An antibody against a RelE/ParE family toxin, improved one mutant at a time

The target is a bacterial toxin of the RelE/ParE family, from a type II toxin-antitoxin system; the sequence shown may be one domain of it.

Target sequence: MAYEVVVQPSAARELRKLPREIRKRIGRKIDAPANDPRPPDAKVLQGSEGFLRVRAGDYRIVYTIREKTLLVLIVRIGHPREIYRKR

The binder is an antibody Fv, made of a heavy and a light variable domain, with residues numbered straight along each chain.

Starting binder, heavy and light chains: VH: EVQLLESGGDLIQPGGSLRLSCAASGVTVENNGMSWVRQAPGKGLEWVSIIGLFGAEYYADSVKGRFTISRDNSKNTLYLQMHSLRAEDTAVYYCARSRSMLYMDVWGKGTTVTVSS VL: DIVMTQSPSFLSASVGDRVTITCRASQGISDNLAWYQQKPGKAPKLLIQAASTLQSGVPSRFSGSGSGTEFTLTISSLQPEDFATYYCQQYRRIPYTFGQGTKVEIK

Co-folded model of the target and the binder:
């Protein structure tokens, strides 16, 4: 069953600031959740909100899954130090 | 209302280069997966390439290294740059919007590429 | 690559007939299959996604079924505007692949 991937505006802005080749690498990781929203390297993000994260090089992609609508919502992309301070 | 309009198809010699364009309206190429699909005369459909939301590119093996998909978000336009063209690249080329990077729910009218001596 | 094989490649039918077209995948593709209609000189049009989900604006006489490796497109009562070529497409794995097509002609 295929999921639709939606990127929140804030995550899109973060991604657009990155060098083009890094954006492409992160994009390949974002595209992958459409078919497998819980890949083996996904980890539950510490906290209370049901967010997951996966890696793309030195960057982390934080997302949540809405099973009823088959939606993967990308909420944050960033360096580990910055992204893990989200509360 | 979503519309896609291809252009740039031409008659060209083997080994030549050509760039196809796909102008979009009613949808943004930035926020959608966008694909090229081709159809040789009298033949079936062949998937060629897709570009993802943030620039990841995927290609059929038959065109890898020769074709490049790209987009210009400021012009809301998708491109297919073709190099080292061969007779077997002769086809109508369609651009399409791909839902979730998967299936094509909106198609352009097509532009014809003919590769002949 | 996942090879998609349609059957039949060609059929002749009359208005009002029930038409069935099958599509077989060389590997399991779950429900990741789309059906397209193409009339001569026109672009393809999406009919069905996820094997059975009818696209908005597509007449209810069209239906799809199947999962895994075997899929069916059915037209319950063929209309004059349904004479066209039909393609299945898997979207389980890149490269995406189409069946060779089924041409439906008037008898």
């Amino acid at each position: 069953m295929a999921y639709e991937v939606v990127v929140q505006p804030s995550a899109a802005r973060e991604l657009r600031k990155l060098p083009r080749e890094i954006r492409k690498r992160i994009g390949r990781k974002i595209d992958a959740p459409a078919n497998d929203p819980r890949p083996p390297d996904a980890k539950v993000l510490q906290g209370s909100e049901g967010f997951l994260r996966v890696r793309a090089g030195d960057y982390r992609i934080v997302y949540t899954i809405r099973e009823k609508t088959l939606l993967v919502l990308i909420v944050r992309i960033g360096h580990p130090r910055e992204i893990y301070r989200k509360r | 209302e979503v519309q896609l309009l291809e252009s740039g198809g031409d008659l060209i010699q083997p080994g030549g280069s050509l760039r196809l364009s796909c102008a979009a309206s009613g949808v943004t190429v930035e926020n959608n997966g966008m694909s090229w699909v081709r159809q040789a005369p009298g033949k079936g459909l062949e998937w060629v390439s897709i570009i993802g939301l943030f620039g990841a590119e995927y290609y059929a093996d038959s065109v890898k290294g020769r074709f490049t998909i790209s987009r210009d978000n400021s012009k809301n336009t998708l491109y297919l740059q073709m190099h080292s063209l061969r007779a077997e690249d002769t086809a109508v080329y369609y651009c399409a919007r791909s839902r979730s990077m998967l299936y094509m729910d909106v198609w352009g009218k097509g532009t014809t590429v003919t590769v002949s001596s | 690559d996942i090879v998609m094989t349609q059957s039949p490649s060609f059929l002749s039918a009359s208005v009002g007939d029930r038409v069935t077209i099958t599509c077989r995948a060389s590997q399991g593709i779950s429900d990741n299959l789309a059906w397209y209609q193409q009339k001569p000189g026109k672009a393809p049009k999406l009919l069905i996604q996820a094997a059975s989900t009818l696209q908005s604006g597509v007449p209810s006489r069209f239906s799809g079924s199947g999962s895994g490796t075997e899929f069916t497109l059915t037209i319950s009562s063929l209309q004059p505007e349904d004479f066209a070529t039909y393609y299945c497409q898997q979207y389980r794995r890149i490269p995406y692949t189409f069946g060779q097509g089924t041409k439906v002609e008037i008898k």

The structures described here, and every stated effect on binding, came from computer prediction and not from a laboratory measurement.

In the presence of arginine in place of Ser30 of the light chain, binding to the target was predicted to be enhanced. Residue 30 lies in the first light-chain loop, CDR-L1. The serine had made only slight contact with the target's Met1; the arginine touched Met1 and Asn35, again lightly. Elsewhere, heavy Phe54 lost its contact with the target's Ala12. The longer side chain probably helped by reaching a second residue, though such thin contacts explain the gain only in part. The mutation was kept, and this mutant became the parent for the next.

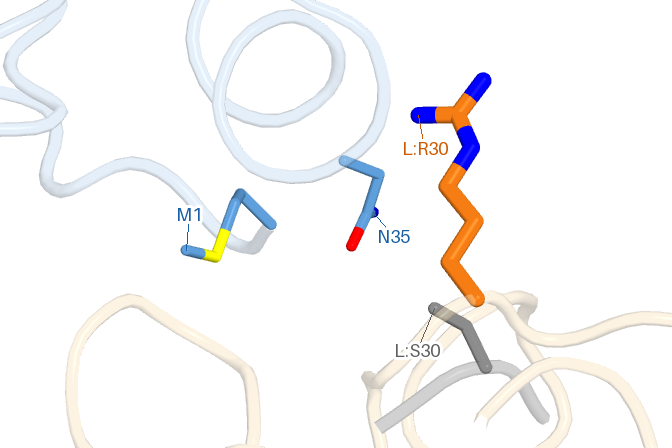
Arginine in place of Ser30 of the light chain, with the old side chain in gray, the new one in orange and the target's Met1 and Asn35 in blue. Each close-up shows one of several predicted models, with close polar atoms joined by dashes; the description keeps to bonds found in a majority of the models.

Incorporating glutamate in place of Phe54 and tryptophan in place of Glu57, both in the heavy chain's CDR-H2, was predicted to reduce affinity severely. In the parent, Phe54 lay against the target's Val7, Leu15, Gly27 and Ile30, a largely hydrophobic patch, while Glu57 formed a salt bridge with the target's Lys24. Neither new side chain could be placed with confidence. A charge facing the hydrophobic patch and the loss of the salt bridge are both plausible causes, but the mutations were made together and their shares cannot be separated. The parent was left unchanged.

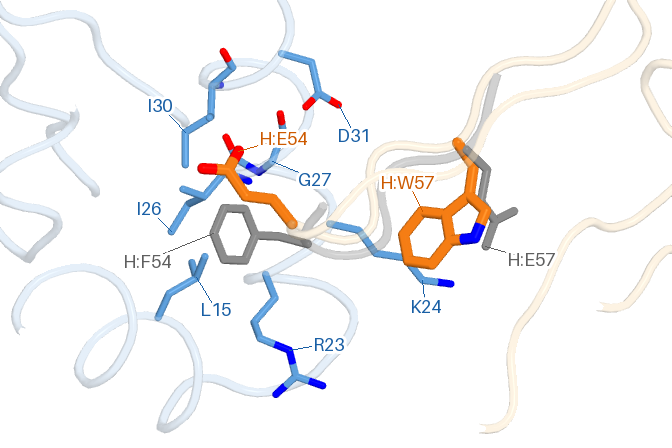
Glutamate in place of Phe54 and tryptophan in place of Glu57 of the heavy chain, laid onto the earlier pose, with the target's Leu15, Arg23, Lys24, Ile26, Gly27, Ile30 and Asp31.

Owing to lysine in place of Tyr96 of the light chain, the complex was predicted to strengthen. This residue sits in CDR-L3, and neither the tyrosine nor the lysine held a steady contact with the target. The one recorded change was at a distance: the side chain of heavy Ser100 gained a hydrogen bond to the backbone of the target's Val5. That bond may have contributed, but nothing shows how the lysine would have brought it about, so the gain remains largely unexplained. The lysine was carried forward in a new parent.

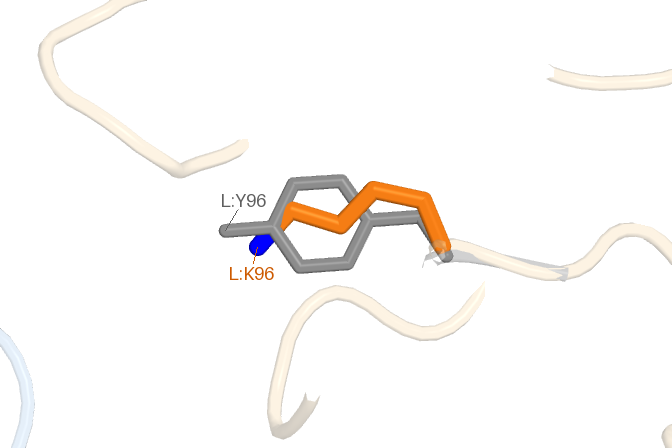
Lysine in place of Tyr96 of the light chain, with the old binder laid onto the new pose and no target residue close enough to be drawn.

Affinity annotation (serine in place of Phe54 of the heavy chain): a large predicted decline from the parent. The phenylalanine was still packed against the target's Val7, Leu15, Gly27 and Ile30. The serine had no reliable position in the model, so no contacts could be assigned to it. A likely reason is that serine is too small and too polar to replace an aromatic ring on a hydrophobic patch. The parent kept its phenylalanine.

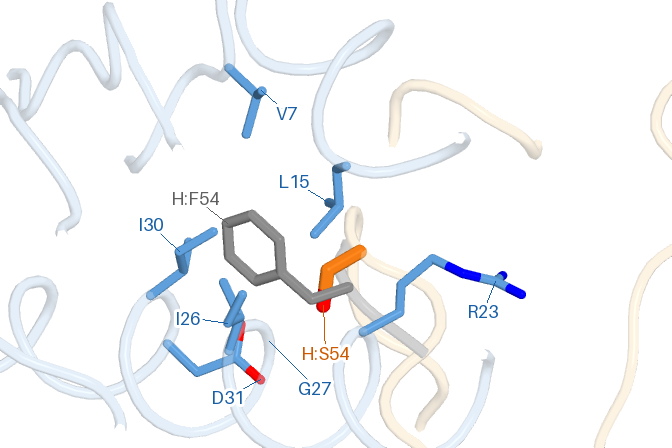
Serine in place of Phe54 of the heavy chain, with the target's Val7, Leu15, Arg23, Ile26, Gly27, Ile30 and Asp31.

The mutant with asparagine in place of Tyr58 of the heavy chain was scored against the parent, and its predicted binding was judged far worse. Tyr58, also in CDR-H2, had both packed against the target's Asp31 and formed a hydrogen bond with it. The asparagine could not be placed confidently. Asparagine can form hydrogen bonds too, so the loss was probably one of size: it is shorter than tyrosine and has no aromatic ring. The mutation was dropped.

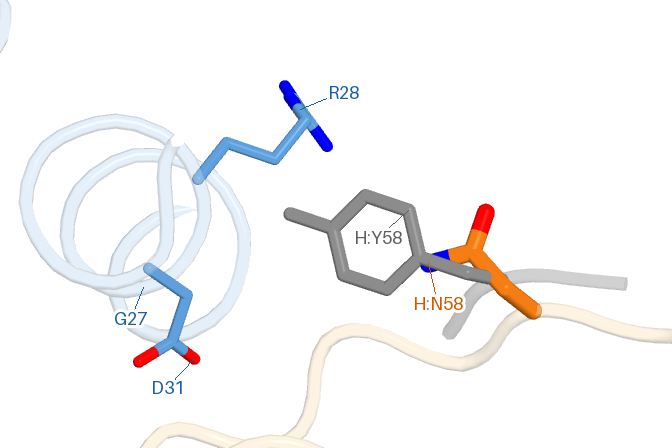
Asparagine in place of Tyr58 of the heavy chain, with the target's Gly27, Arg28 and Asp31.

In the presence of lysine in place of Ser100 of the heavy chain, binding to the target was predicted to be greatly diminished. Ser100 lies in CDR-H3, where it packed against the target's Glu4 and Val5 and its side chain formed a hydrogen bond to the backbone of Val5. The lysine kept the contact with Glu4 but lost both contacts with Val5. Its positive charge might have been expected to suit Glu4, yet no salt bridge appeared. The lysine was probably too bulky for a place that suited a small side chain. The parent stood.

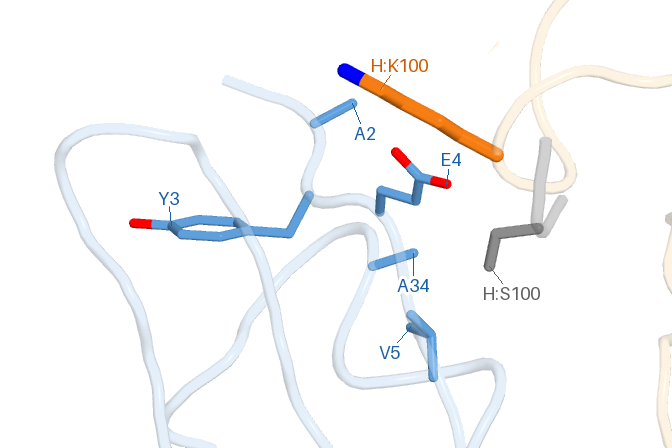
Lysine in place of Ser100 of the heavy chain, with the target's Ala2, Tyr3, Glu4, Val5 and Ala34.

Incorporating valine in place of Ala56 of the heavy chain was predicted to boost affinity. In the parent, this CDR-H2 alanine packed against the target's Gly27 alone. The valine packed against Lys24, Gly27 and Arg28, while heavy Ser100 lost its packing on the target's Glu4. The simplest inference is that a somewhat larger hydrophobic side chain covered more of the target's surface, and that this outweighed the loss. The valine was adopted in the parent.

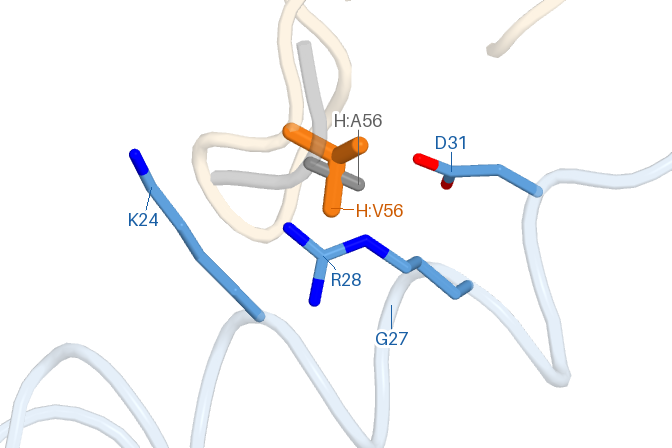
Valine in place of Ala56 of the heavy chain, with the target's Lys24, Gly27, Arg28 and Asp31.

Owing to proline in place of Val56 of the heavy chain, the complex was predicted to weaken markedly. The proline still packed against the target's Gly27 and Arg28 but no longer against Lys24. Two neighbors also lost contacts: heavy Tyr58 stopped packing on the target's Asp31, and heavy Ser100 on its Val5. Proline restricts the backbone, which may have disturbed the loop around it. Valine remained at this position.

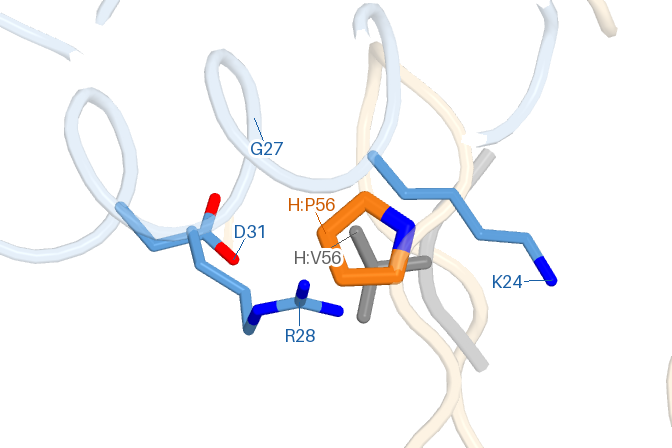
Proline in place of Val56 of the heavy chain, with the target's Lys24, Gly27, Arg28 and Asp31.

Affinity annotation (threonine in place of Phe54 of the heavy chain): a predicted decline from the parent. The phenylalanine had packed against the target's Val7, Leu15, Ile26, Gly27 and Ile30. The threonine kept Leu15, Gly27 and Ile30 and added a hydrogen bond to Asp31, but lost Val7 and Ile26. In CDR-H3, Ser100 lost its packing on the target's Val5 and Leu102 its packing on Glu4, while light Arg92 gained a contact with Ala34. Threonine's smaller hydrophobic surface probably cost more than the new hydrogen bond returned. The phenylalanine stayed.

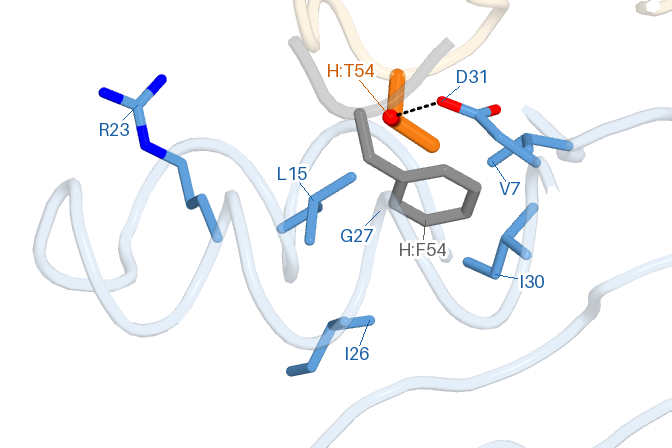
Threonine in place of Phe54 of the heavy chain, with the target's Val7, Leu15, Arg23, Ile26, Gly27, Ile30 and Asp31.

The mutant with threonine in place of Ser100 of the heavy chain was scored against the parent, and its predicted binding was judged worse. The threonine reproduced the serine's own contacts, packing against the target's Val5 and forming a side-chain hydrogen bond to its backbone. The only recorded loss was nearby, where heavy Leu102 no longer packed on the target's Glu4. The extra methyl group may have been slightly too large here, but the contacts do not settle the matter. The parent retained its serine.

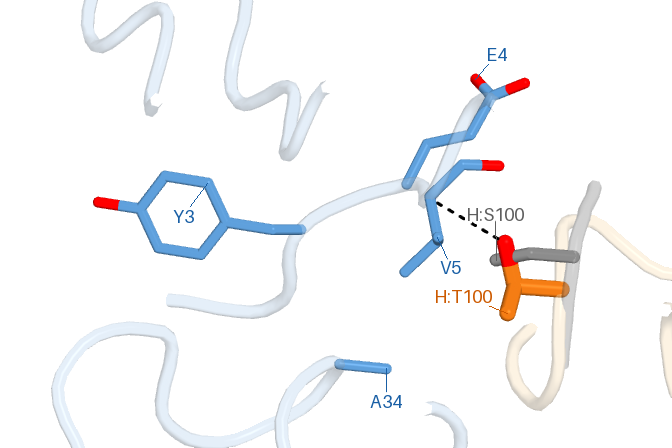
Threonine in place of Ser100 of the heavy chain, with the target's Tyr3, Glu4, Val5 and Ala34.

In the presence of histidine in place of Arg99 of the heavy chain, binding to the target was predicted to be greatly diminished. Arg99, in CDR-H3, packed against the target's Glu4 and formed a salt bridge with it. The histidine still packed there, but had a hydrogen bond in place of the salt bridge. Contacts were also lost between heavy Tyr58 and the target's Asp31, heavy Ser100 and Val5, and heavy Leu102 and Glu4. Histidine is smaller than arginine and less reliably charged, so it was probably a weaker partner for an acidic residue. The arginine was retained.

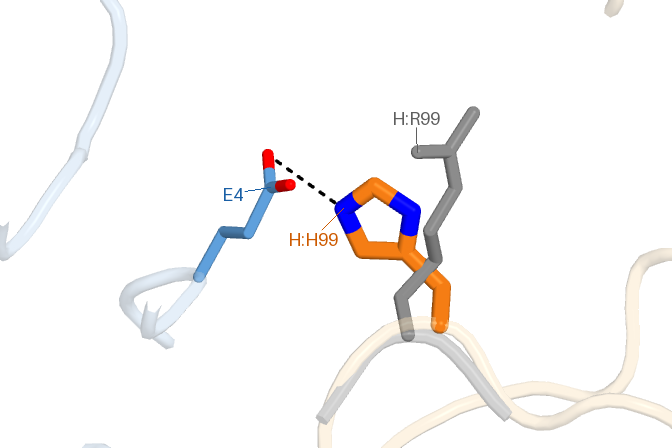
Histidine in place of Arg99 of the heavy chain, with the target's Glu4.

Incorporating asparagine in place of Arg92 of the light chain was predicted to boost affinity. The arginine, in CDR-L3, had only light contact with the target's Pro33 and Asn35. The asparagine touched Asn35 alone, just as lightly. With fewer contacts after the change than before, the interface offers no explanation for the gain. The asparagine nonetheless passed into the new parent.

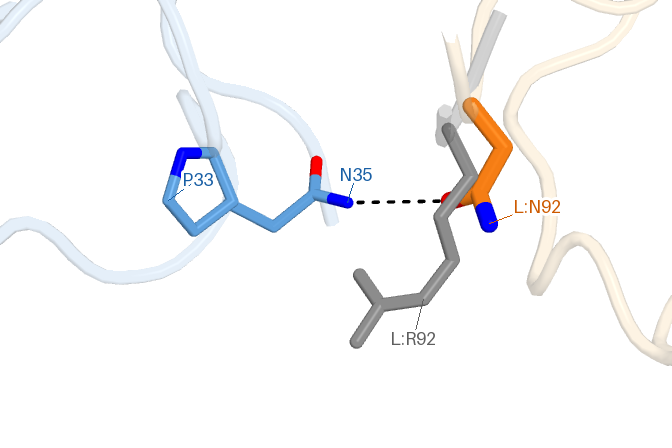
Asparagine in place of Arg92 of the light chain, with the target's Pro33 and Asn35.

Owing to glutamine in place of Phe54 of the heavy chain, the complex was predicted to weaken severely. The phenylalanine was packed against the target's Leu15, Ile26, Gly27 and Ile30. The glutamine, though longer than serine or threonine, could not be placed with confidence. Its polar end was probably a poor exchange for an aromatic ring on this patch. The parent was unchanged.

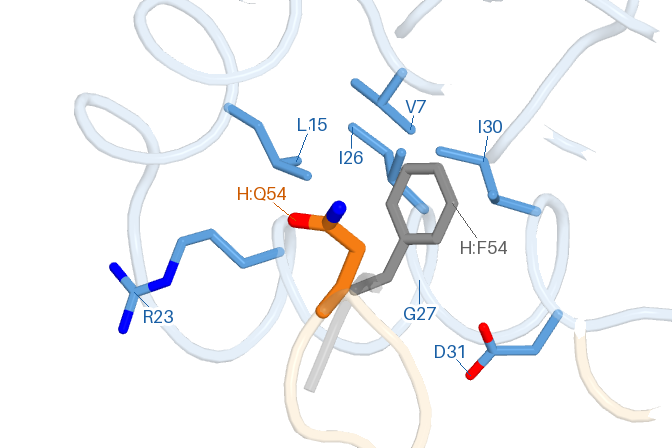
Glutamine in place of Phe54 of the heavy chain, with the target's Val7, Leu15, Arg23, Ile26, Gly27, Ile30 and Asp31.

Affinity annotation (aspartate in place of Asn31 of the heavy chain): a predicted decline from the parent. Asn31, in CDR-H1, had brushed against the target's Ala12. The aspartate formed a salt bridge with the target's Arg16, as opposite charges would suggest. Meanwhile heavy Leu53 lost its packing on the target's Val7, and heavy Tyr58 lost both its hydrogen bond to the target's Asp31 and its packing there. The new charge pair apparently did not repay those losses. The asparagine stayed.

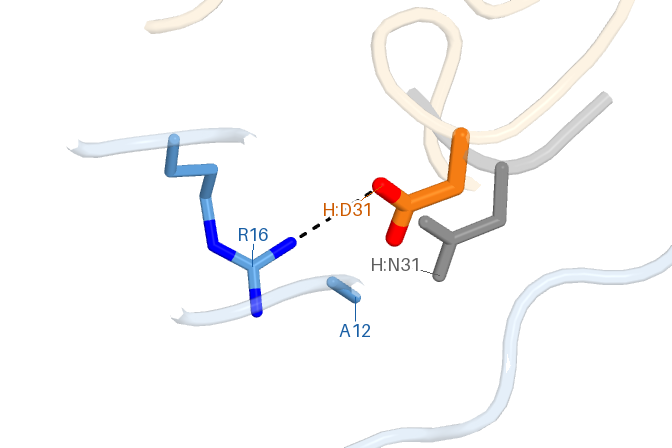
Aspartate in place of Asn31 of the heavy chain, with the target's Ala12 and Arg16.

The mutant with both aspartate in place of Asn31 and glutamine in place of Phe54 of the heavy chain was scored against the parent, and its predicted binding was judged far worse. Neither new side chain had a dependable position, so even the salt bridge seen with the aspartate alone could not be counted on. Each mutation had been unfavorable by itself in this same parent, and the pair gave no sign of rescuing one another. Both were set aside.

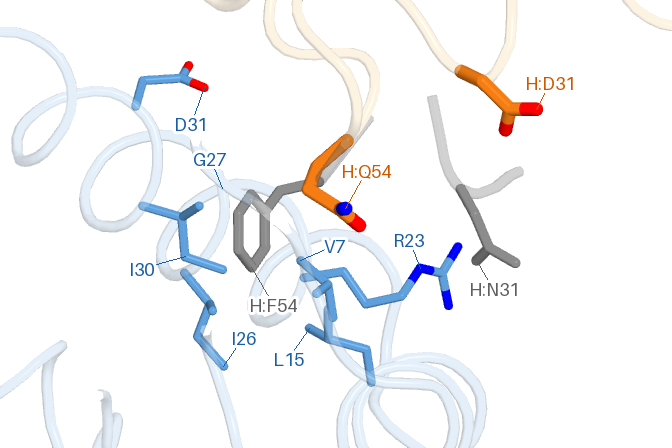
Glutamine in place of Phe54 and aspartate in place of Asn31 of the heavy chain, with the target's Val7, Leu15, Arg23, Ile26, Gly27, Ile30 and Asp31.

In the presence of glutamine in place of Phe54 together with histidine in place of Ser98, both in the heavy chain, binding to the target was predicted to be enhanced. The glutamine now packed against the target's Val7 and Leu15. Residue 98, in CDR-H3, had no steady contact before or after. Heavy Leu53 gained packing on the target's Ile30 and a hydrogen bond from its own backbone to Asp31, and heavy Tyr58 gained packing on Arg28. In exchange, heavy Glu30 lost its salt bridge with Arg16, Leu53 its packing on Val7, and Val56 its packing on Lys24. Glutamine alone had been far worse in this same parent, so the gain depended on the histidine being present. Whether histidine alone would have done as well was not tested, and its lack of contact leaves its role unclear. Both mutations entered the parent.

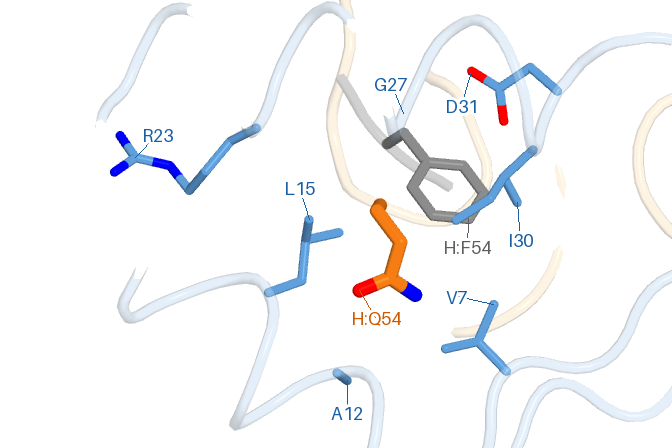
Glutamine in place of Phe54 of the heavy chain, in the mutant that also carried histidine in place of Ser98, with the target's Val7, Ala12, Leu15, Arg23, Gly27, Ile30 and Asp31.

Incorporating arginine in place of Leu102 of the heavy chain was predicted to reduce affinity severely. Leu102, in CDR-H3, packed against the target's Ala2. The arginine kept that contact and added a salt bridge with the target's Glu4. On the light chain, however, Arg30 lost a hydrogen bond to the target's Asn35, and Ala50 its packing on Met1. A larger, charged side chain seems to have suited this spot less well than a hydrophobic one, despite the added charge pair. The parent kept its leucine.

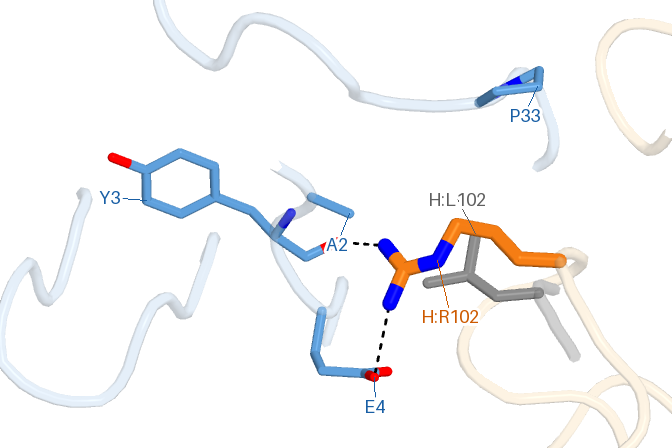
Arginine in place of Leu102 of the heavy chain, with the target's Ala2, Tyr3, Glu4 and Pro33.

The best design overall was therefore the mutant that gained heavy Gln54 and His98, which also carried heavy Val56 and light Arg30, Asn92 and Lys96. It was predicted to bind far better than the starting antibody, and its interface was modelled with confidence.

Final binder, heavy and light chains: VH: EVQLLESGGDLIQPGGSLRLSCAASGVTVENNGMSWVRQAPGKGLEWVSIIGLQGVEYYADSVKGRFTISRDNSKNTLYLQMHSLRAEDTAVYYCARHRSMLYMDVWGKGTTVTVSS VL: DIVMTQSPSFLSASVGDRVTITCRASQGIRDNLAWYQQKPGKAPKLLIQAASTLQSGVPSRFSGSGSGTEFTLTISSLQPEDFATYYCQQYNRIPKTFGQGTKVEIK

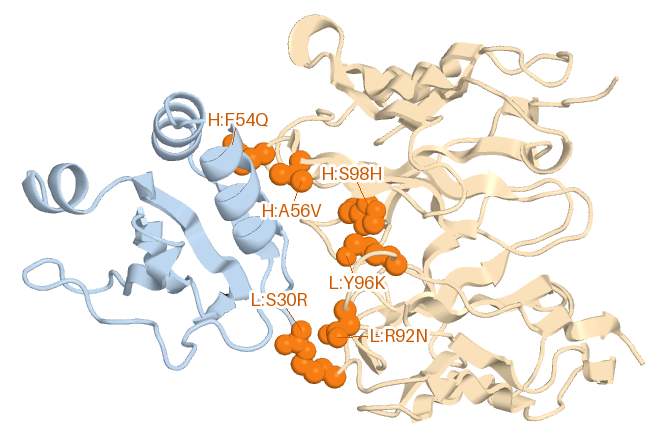
The whole final complex, with the target in pale blue, the binder in pale orange and the side chains that differ from the start as orange spheres.

Taken together, the predictions favor a binder that meets this target mainly through CDR-H2 and CDR-H3, with the light chain's first two loops in support. In CDR-H2, position 58 calls for tyrosine, which both packs against and hydrogen-bonds to the target's Asp31; asparagine was a poor substitute. Position 56 favors a modest hydrophobic side chain: valine did better than alanine, and proline should be avoided. Position 54 faces the hydrophobic patch around the target's Val7, Leu15 and Ile30. With Ser98 in place, phenylalanine was preferred to serine, threonine or glutamine, and glutamate failed in company with another mutation. Glutamine became acceptable only alongside His98, so the two are best treated as a pair.

In CDR-H3, position 99 wants arginine to form a salt bridge with the target's Glu4, and histidine was not an adequate replacement. Position 100 wants a small serine, whose side chain bonds to the backbone of the target's Val5; both threonine and lysine were worse. Position 102 favors leucine against the target's Ala2. On the light chain, Arg30 is favored and, in the final model, packs against and hydrogen-bonds to the target's Asn35. Light Asp31 and Asn32 also bond to Asn35, and light Ala50 and Thr53 pack on Met1, but none of these four was varied. Lysine at light position 96 and asparagine at 92 were favored for reasons the contacts do not reveal.

The broadest caution concerns added charge. Aspartate at heavy position 31 and arginine at heavy position 102 each gained a salt bridge, yet each was predicted to weaken binding as contacts elsewhere fell away. For this target, a new charge pair is worth having only if the existing packing and hydrogen bonds survive it.